Student: Which surface of the target does this nanobody cover? The target is a Pseudomonadota protein containing the LigA subunit domain of the extradiol ring-cleavage dioxygenase LigAB.

Target sequence: MSRRDLEKFLFRFDKEPDLQAAFAEAPEKAFAAFDLSEAEVAVLAARDVATLYEWGLHPLLIRNFAGTVGVRYVGEYRRRGLT

Starting nanobody: EVQLVESGGGLVQAGGSLRLFCAASGFDFKFYVAAWLRQAPGKRREWVADINPTGVTNYADSVKDRFTISRDNAKNTVSLQMNSLKPEDTAIYFCARLTVSRPGGDYTDEDVYDYWGQGTQVTVSS

In silico complex, binder last:
């Protein structure tokens, strides 16, 4: 379906330090002003850049998001922290 | 105020099953990675399982195929179904929330969790 608010979130996220700070403190505060589906919220909260690519979001928006939240480009999203 | 409260622990015979629950208040589990860790007597706390906001799960090798972590967003709870229990599963089980601000951390490192429950005792008798 339409990803219009997801694109708006990613666009504003790149340009608004207050939105970046809200996400880093408590992701739900960052999402409050956007009409995001439960799936979109889950993907953003998980920092699931691979799914953002699969959904067809613009690659620059994805790279800017990943860089800000500390996820390197797509191939590193799926890190394993298990022993 | 963020709180995590575990329940469902108890005494069970080897081969039996238990289901643990973790209720969250002050935040929604759907935005966070949640984990179960356990501490056996005289041992360090060890990571058991985790679940992320998209429902992806990971398990310690020692519990894989016996334990199942799941999340209920409507109830704001995380649960751990424990089957085929062994005496070595005897421990205090803790529910924990992964910090959002350290995305590259080792989940077996307890310093990557910012909130913990008080724990629930599971005792498996032979």
């Amino acid at each position: 379906m339409s990803r219009r608010d997801l694109e708006k979130f990613l666009f504003r996220f790149d340009k608004e330090p207050d939105l970046q700070a809200a996400f880093a403190e408590a992701p739900e505060k960052a999402f409050a002003a956007f009409d995001l589906s439960e799936a979109e919220v889950a993907v953003l909260a998980a920092r699931d850049v691979a799914t953002l690519y699969e959904w067809g979001l613009h690659p620059l928006l994805i790279r800017n998001f990943a860089g800000t939240v500390g996820v390197r480009y797509v191939g590193e999203y799926r890190r394993r922290g298990l022993t | 105020e963020v709180q995590l409260v575990e329940s469902g622990g108890g005494l069970v015979q080897a081969g039996g099953s238990l289901r643990l629950f973790c209720a969250a208040s002050g935040f929604d589990f759907k935005f966070y990675v949640a984990a179960w860790l356990r501490q056996a007597p005289g041992k360090r706390r060890e990571w058991v399982a985790d679940i992320n906001p998209t429902g992806v799960t990971n398990y310690a090798d020692s519990v894989k195929d016996r334990f199942t972590i799941s999340r209920d967003n409507a109830k704001n709870t995380v649960s751990l179904q424990m089957n085929s229990l062994k005496p070595e599963d005897t421990a205090i089980y803790f529910c924990a929330r992964l910090t959002v601000s350290r995305p590259g951390g080792d989940y077996t490192d307890e310093d990557v969790y910012d909130y913990w429950g008080q724990g629930t005792q599971v005792t498996v008798s032979s």

Tutor: It covers a mostly helical patch, around target residues 23 to 31 and 38 to 46, and reaches the loops bearing Arg47 and Arg79. Numbering is sequential along each chain and follows no antibody scheme. Every structure and outcome here is computed, with no experimental confirmation.

Student: The first round changes binder tyrosine 32 to lysine. What is the predicted consequence for binding?

Tutor: Reduced binding, so the starting design remains the running best. In CDR1, Tyr32 lies against the target's Pro27 and Glu28 and hydrogen-bonds to Glu28. With lysine, the prediction cannot place the binder reliably. Lysine could in principle pair with the glutamate, but a positive charge seems a poor substitute for a ring that offers both packing and a hydrogen bond.

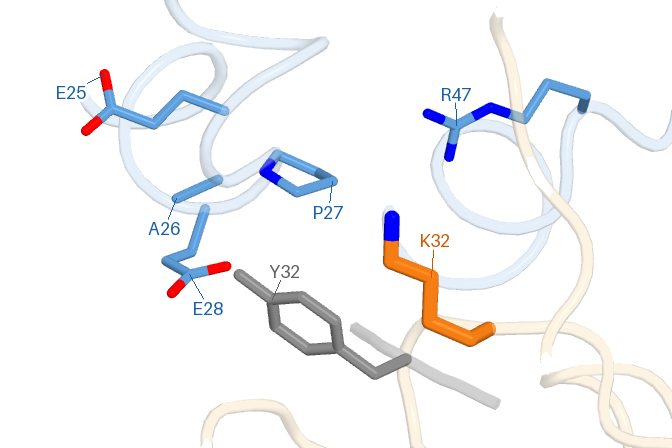
Binder tyrosine 32 to lysine, with the old side chain gray, the new one orange and target residues, including Pro27 and Glu28, blue. These views use one predicted model apiece and draw its polar contacts as dashes; the discussion ignores those that don't recur across predictions.

Student: Is predicted binding better after changing proline 103 to valine?

Tutor: Yes, it is predicted to be far better, and this becomes the running best. Pro103, in CDR3, only grazes the target's Arg47 and Val69, whereas Val103 packs against Arg47 and the binder shifts its pose. Valine may suit the hydrocarbon stretch of the arginine side chain, though removing proline could also help by freeing the loop.

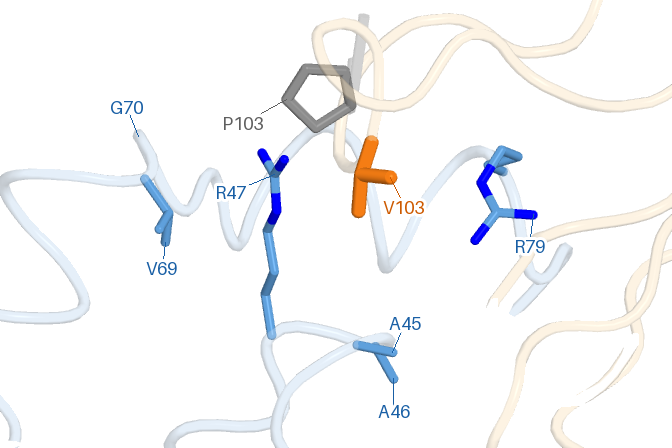
Binder proline 103 to valine, with target Ala46, Arg47 and Val69.

Student: Does changing proline 53 to valine, together with asparagine 58 to threonine, leave binding unchanged?

Tutor: No, predicted binding drops sharply, and neither mutation is kept. Both sit in CDR2, where Pro53 rests on the target's Ala42, Ala45 and Ala46, while Asn58 has no consistent partner. The variant has no dependable pose. Disturbing the proline's fit is a plausible cause, but the two effects cannot be separated.

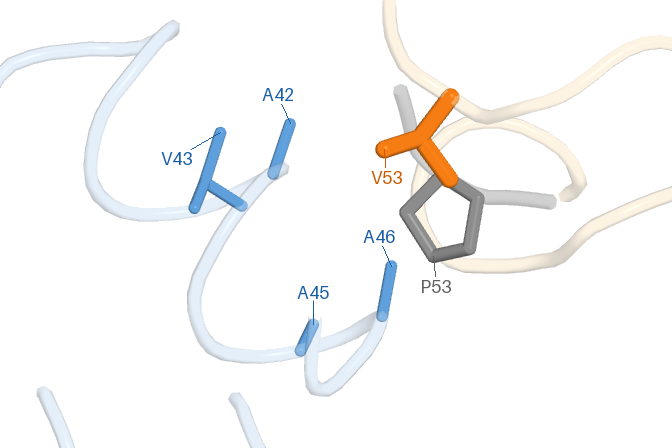
Binder proline 53 to valine, with target Ala42, Ala45 and Ala46.

Student: Does serine 101 to lysine favour binding or disfavour it?

Tutor: The prediction disfavours it, so serine stays. Ser101 in CDR3 brushes the target's Ala24 and Arg47, and lysine makes similarly faint contact with Ala24 and Arg72. The pose moves, and the binder's Val103 loses its packing on Arg47. The longer side chain appears to displace a useful contact without supplying one.

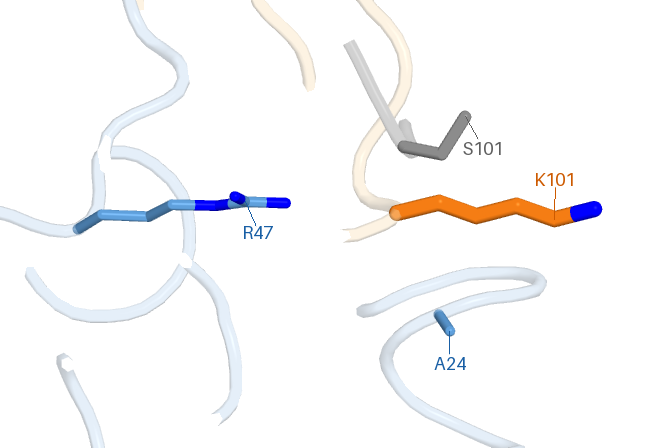
Binder serine 101 to lysine, with target Ala24 and Arg47.

Student: How would you summarise phenylalanine 31 to tryptophan combined with asparagine 58 to tyrosine?

Tutor: Greatly reduced binding is predicted, and the running best stands. The binder's Phe31, in CDR1, nestles against the target's Glu28, Val41 and its own Phe31, while binder Asn58 has no steady contact to lose. No convincing complex emerges with the pair. Tryptophan may be too bulky for that site, although the tyrosine could also contribute.

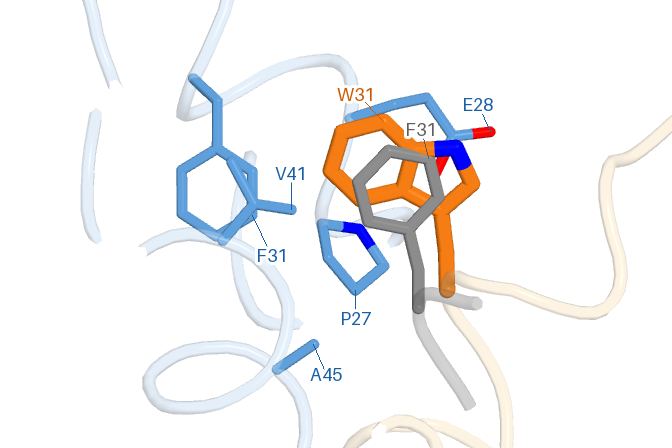
Binder phenylalanine 31 to tryptophan, with target Glu28, Phe31 and Val41.

Student: Is binding better after threonine 54 to aspartate, or not?

Tutor: No, it is predicted to be far worse, so threonine stays. Thr54 in CDR2 sits against the target's Ala42 and Val43, and with aspartate the binder's placement becomes uncertain. The likely difficulty is pressing a charged group, which prefers water, against nonpolar side chains that cannot compensate it.

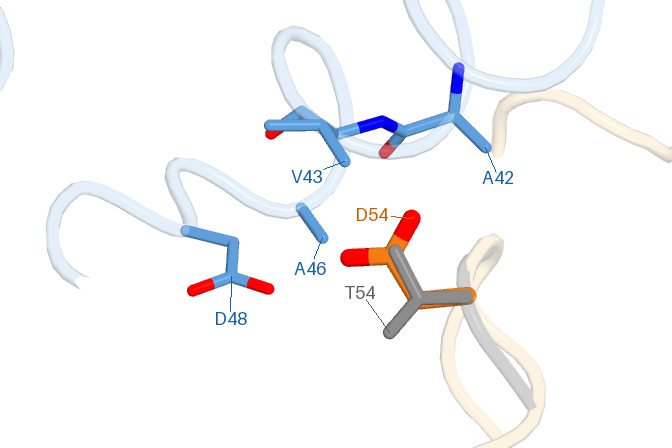
Binder threonine 54 to aspartate, overlaid on the earlier design's pose, with target Ala42 and Val43.

Student: Does valine 100 to proline leave binding as it is?

Tutor: No, computed binding goes up, and Pro100 joins Val103 in the running best. This CDR3 residue keeps its packing on the target's Pro27 and its backbone hydrogen bond to Arg47, while trading contact with Ala24 for Glu25. Next door, binder Ser101 gains a backbone-to-backbone hydrogen bond with target Ala24. Proline restricts backbone rotation, so it may hold the loop in a shape that suits this bond.

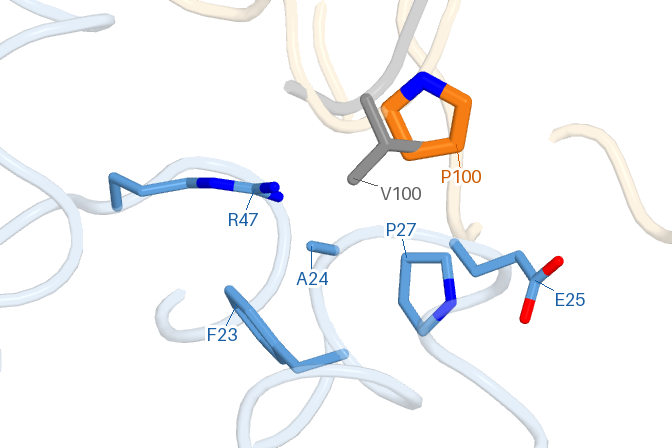
Binder valine 100 to proline, with target Ala24, Glu25, Pro27 and Arg47.

Student: Does serine 101 to leucine work for binding or against it?

Tutor: Against it, in the prediction, and the mutation is dropped. Leucine packs on the target's Ala24 in place of serine's backbone hydrogen bond. The pose shifts, so that binder Pro100 also meets Ala24, binder Asp50 forms a salt bridge with target Arg72, and binder Asn58 leans on that arginine. As with lysine, a larger residue seems to push the binder into a less favourable position, despite the new contacts.

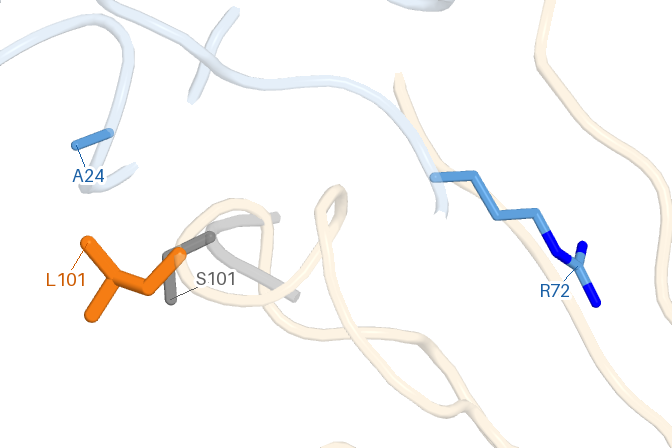
Binder serine 101 to leucine, with target Ala24 and Arg72.

Student: What is the binding consequence of proline 53 to leucine?

Tutor: Much weaker predicted binding, so proline remains. Its seat on the target's Ala42, Ala45 and Ala46 gives way to a complex with no reliable arrangement. Alanines make a low, smooth helix face, which probably accommodates a compact ring better than a projecting leucine.

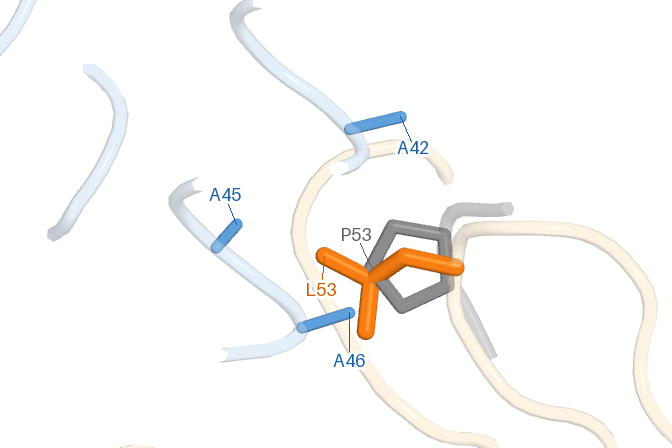
Binder proline 53 to leucine, with target Ala42, Ala45 and Ala46.

Student: Is binding better with valine 103 to aspartate?

Tutor: No, it is modelled as far worse, and valine is retained. Asp103 still packs on the target's Arg47 and even adds a salt bridge to it, so the contacts alone do not explain the loss. One possibility is that stripping water from the aspartate costs more than the charge pair returns.

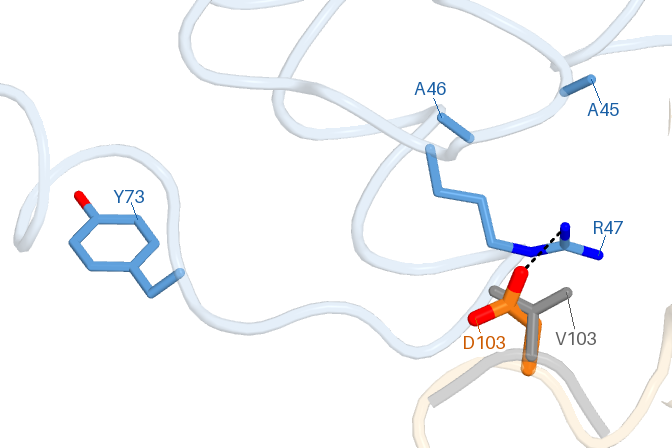
Binder valine 103 to aspartate, with target Ala46, Arg47 and Tyr73.

Student: Is binding unchanged by proline 100 to isoleucine plus glycine 105 to glutamine?

Tutor: No, predicted binding falls a long way, and both are discarded. Ile100 preserves the packing on target Glu25 and Pro27 and the backbone bond to Arg47, but binder Ser101 loses its bond to Ala24. Further along CDR3, Gly105 skims target Arg79, whereas glutamine finds no regular partner. Proline and glycine both have unusual backbone preferences, so either replacement could reshape the loop.

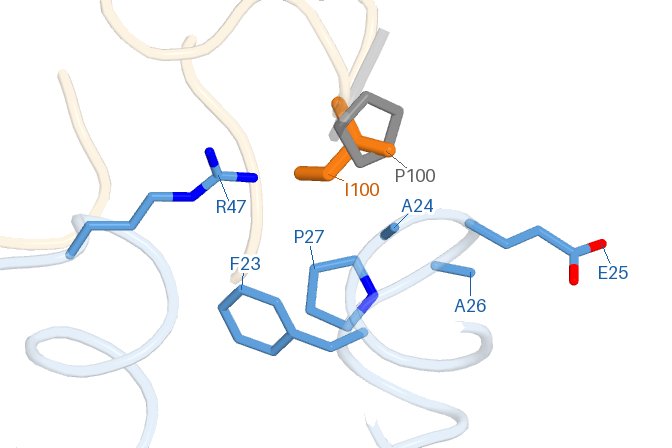
Binder proline 100 to isoleucine, with target Ala24, Glu25, Pro27 and Arg47.

Student: Do lysine 30 to leucine and threonine 99 to methionine together favour binding or disfavour it?

Tutor: They are predicted to favour it, and both enter the running best. In CDR1, Lys30's salt bridge with target Glu38 is replaced by leucine packing on Glu38 and Val41, and the pose adjusts. Position 99 in CDR3 makes no lasting contact with the target before or after. Covering the nonpolar Val41 may help, but methionine could act indirectly, so the credit belongs to the pair.

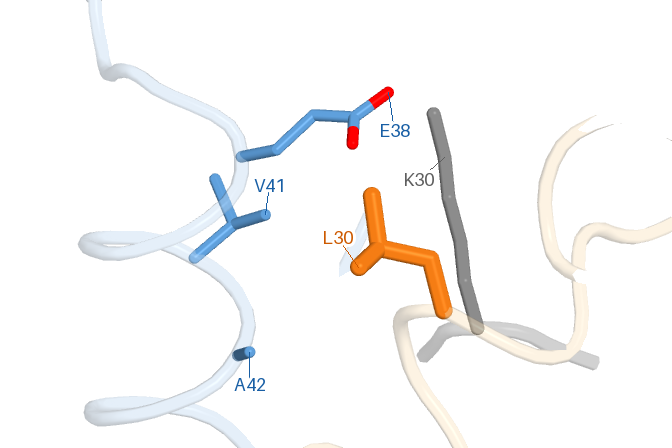
Binder lysine 30 to leucine, with target Glu38, Val41 and Ala42.

Student: Summarise the effect of phenylalanine 31 to tryptophan with serine 101 to arginine.

Tutor: Strongly reduced binding in the prediction, so neither is carried forward. Binder Phe31 packs on the target's Glu28, Phe31 and Val41, and binder Ser101 bonds to the backbone of Ala24. With both enlarged, there is no trustworthy pose. Crowding at either site could be responsible.

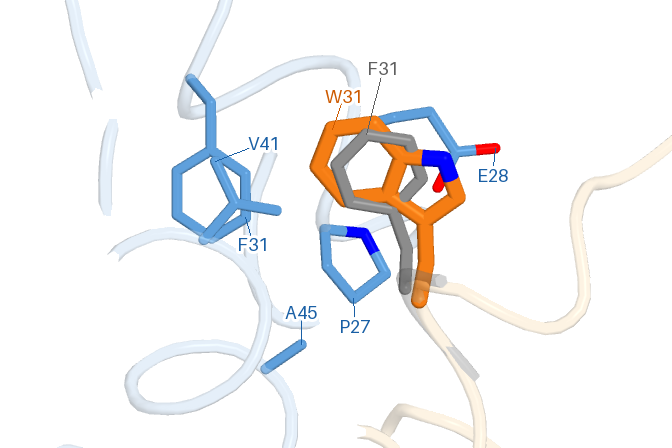
Binder phenylalanine 31 to tryptophan, with target Pro27, Glu28, Phe31 and Val41.

Student: Does binding improve after proline 53 to serine?

Tutor: No, it is expected to be far worse, and proline stays. The packing on target Ala42, Ala45 and Ala46 is replaced by an ill-defined pose. Serine is small, so excess bulk cannot be the whole explanation at this position. Proline probably contributes a combination of compactness, nonpolar surface and a constrained backbone.

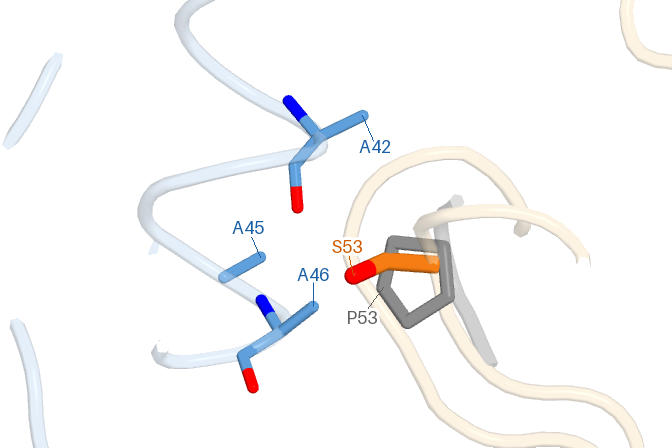
Binder proline 53 to serine, overlaid on the earlier design's pose, with target Ala42, Ala45 and Ala46.

Student: Does asparagine 58 to phenylalanine leave binding unchanged?

Tutor: No, predicted binding goes down, and asparagine is kept. In the running best, binder Asn58 just reaches the target's Arg80, whereas phenylalanine lies against both Arg79 and Arg80. Contact increases, so the contacts alone do not account for the decline.

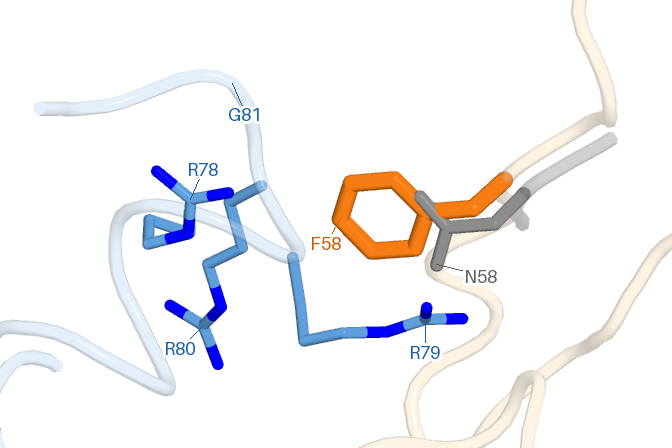
Binder asparagine 58 to phenylalanine, with target Arg79 and Arg80.

Student: Do leucine 30 to aspartate and phenylalanine 31 to leucine together help binding or hinder it?

Tutor: Computed binding goes down steeply, and the running best holds. These binder neighbours share the target's Val41, with Leu30 also on target Glu38 and binder Phe31 on the target's Glu28 and Phe31. The variant cannot be positioned with confidence. Aspartate may repel Glu38, and leucine may fill the aromatic ring's space poorly, but this round does not distinguish the two.

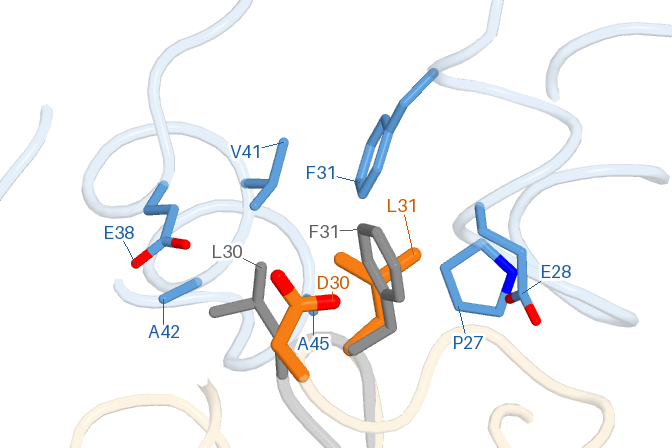
Binder leucine 30 to aspartate and phenylalanine 31 to leucine, overlaid on the earlier design's pose, with target Glu28, Phe31, Glu38 and Val41.

Student: What does proline 53 to leucine do to binding now that Leu30 and Met99 are in place?

Tutor: It again reduces predicted binding greatly, and proline is retained. The ring's contact with target Ala42, Ala45 and Ala46 gives way to an uncertain placement. The same result in both backgrounds suggests a local requirement at this helix face.

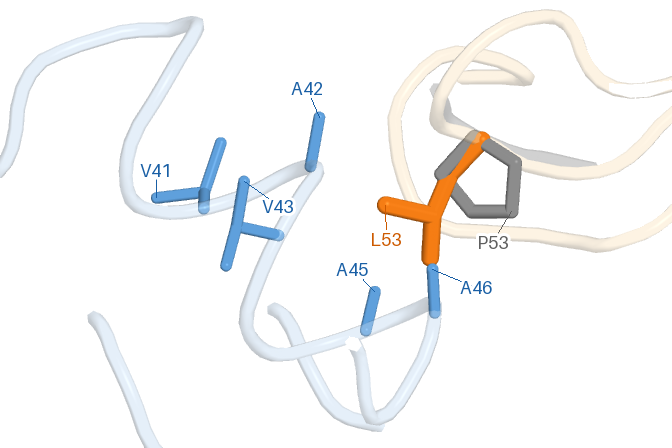
Binder proline 53 to leucine, overlaid on the earlier design's pose, with target Ala42, Ala45 and Ala46.

Student: Is binding better after asparagine 58 to tryptophan, or not?

Tutor: No, it is modelled as far worse, so asparagine stays. Like phenylalanine, tryptophan turns a faint touch on the target's Arg80 into packing against Arg79 and Arg80. The contacts give no clear reason for the loss, though a bulky ring against this loop might keep the rest of the binder from seating well.

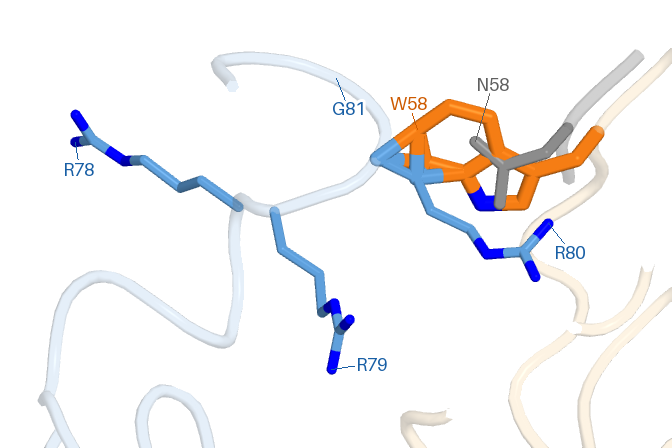
Binder asparagine 58 to tryptophan, with target Arg79 and Arg80.

Student: Does binder phenylalanine 31 to lysine favour binding or disfavour it?

Tutor: It is predicted to disfavour it strongly, and the mutation is not kept. Phenylalanine fits against the target's Glu28, Phe31 and Val41, while lysine leaves the binder without a clear position. Even with a glutamate nearby, a flexible charged chain apparently cannot replace the ring on this largely nonpolar patch.

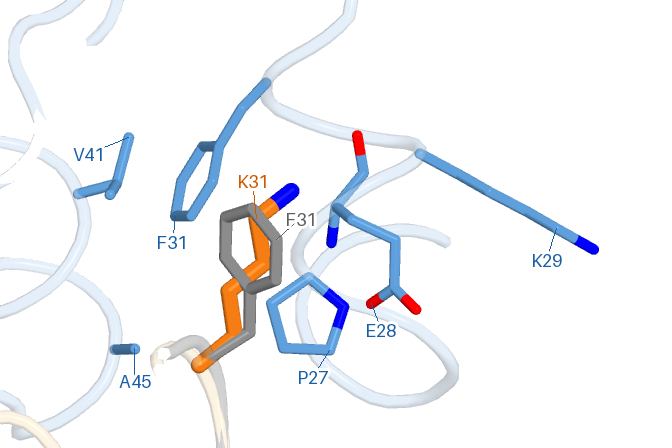
Binder phenylalanine 31 to lysine, with target Glu28, Phe31 and Val41.

Student: Which design ranks best overall?

Tutor: The one combining lysine 30 to leucine, threonine 99 to methionine, valine 100 to proline and proline 103 to valine. It ranks far above the start in the predictions, and its interface is modelled with confidence.

Final nanobody: EVQLVESGGGLVQAGGSLRLFCAASGFDFLFYVAAWLRQAPGKRREWVADINPTGVTNYADSVKDRFTISRDNAKNTVSLQMNSLKPEDTAIYFCARLMPSRVGGDYTDEDVYDYWGQGTQVTVSS

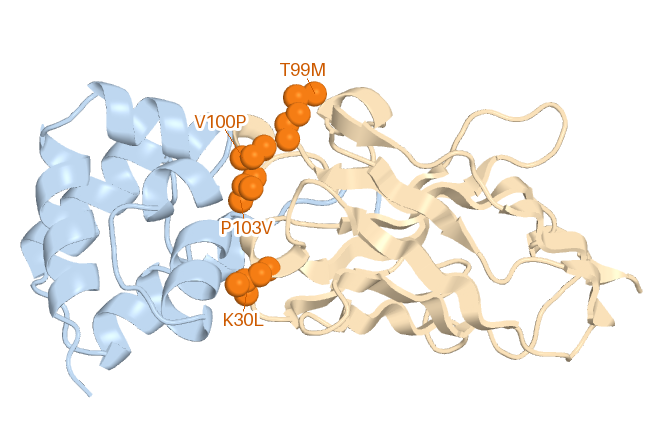
The whole final complex, with the target pale blue, the binder pale orange and side chains that differ from the start as orange spheres.

Student: What does this target want from a binder?

Tutor: The predictions favour close, mostly nonpolar packing on its helices. In CDR1, that means binder Phe31 against target Phe31 and Val41, and binder Tyr32 against Pro27 with a hydrogen bond to Glu28. Binder Leu30 also covers Val41, though its benefit is seen only together with Met99. In CDR2, they favour proline at 53 on the alanine face and a small, uncharged threonine at 54.

In CDR3, they favour proline at 100 and a small serine at 101, with backbone hydrogen bonds to target Arg47 and Ala24 respectively, and valine at 103 alongside Arg47. Binder Asp106 also bonds to the backbone of target Gly81, although no mutation tests it.

The predictions argue against lysine at binder positions 31 and 32, aspartate at 54 and 103, replacing Pro53, larger side chains at 101 and aromatic rings at 58. An added salt bridge or more packing does not by itself mean better predicted binding on this surface.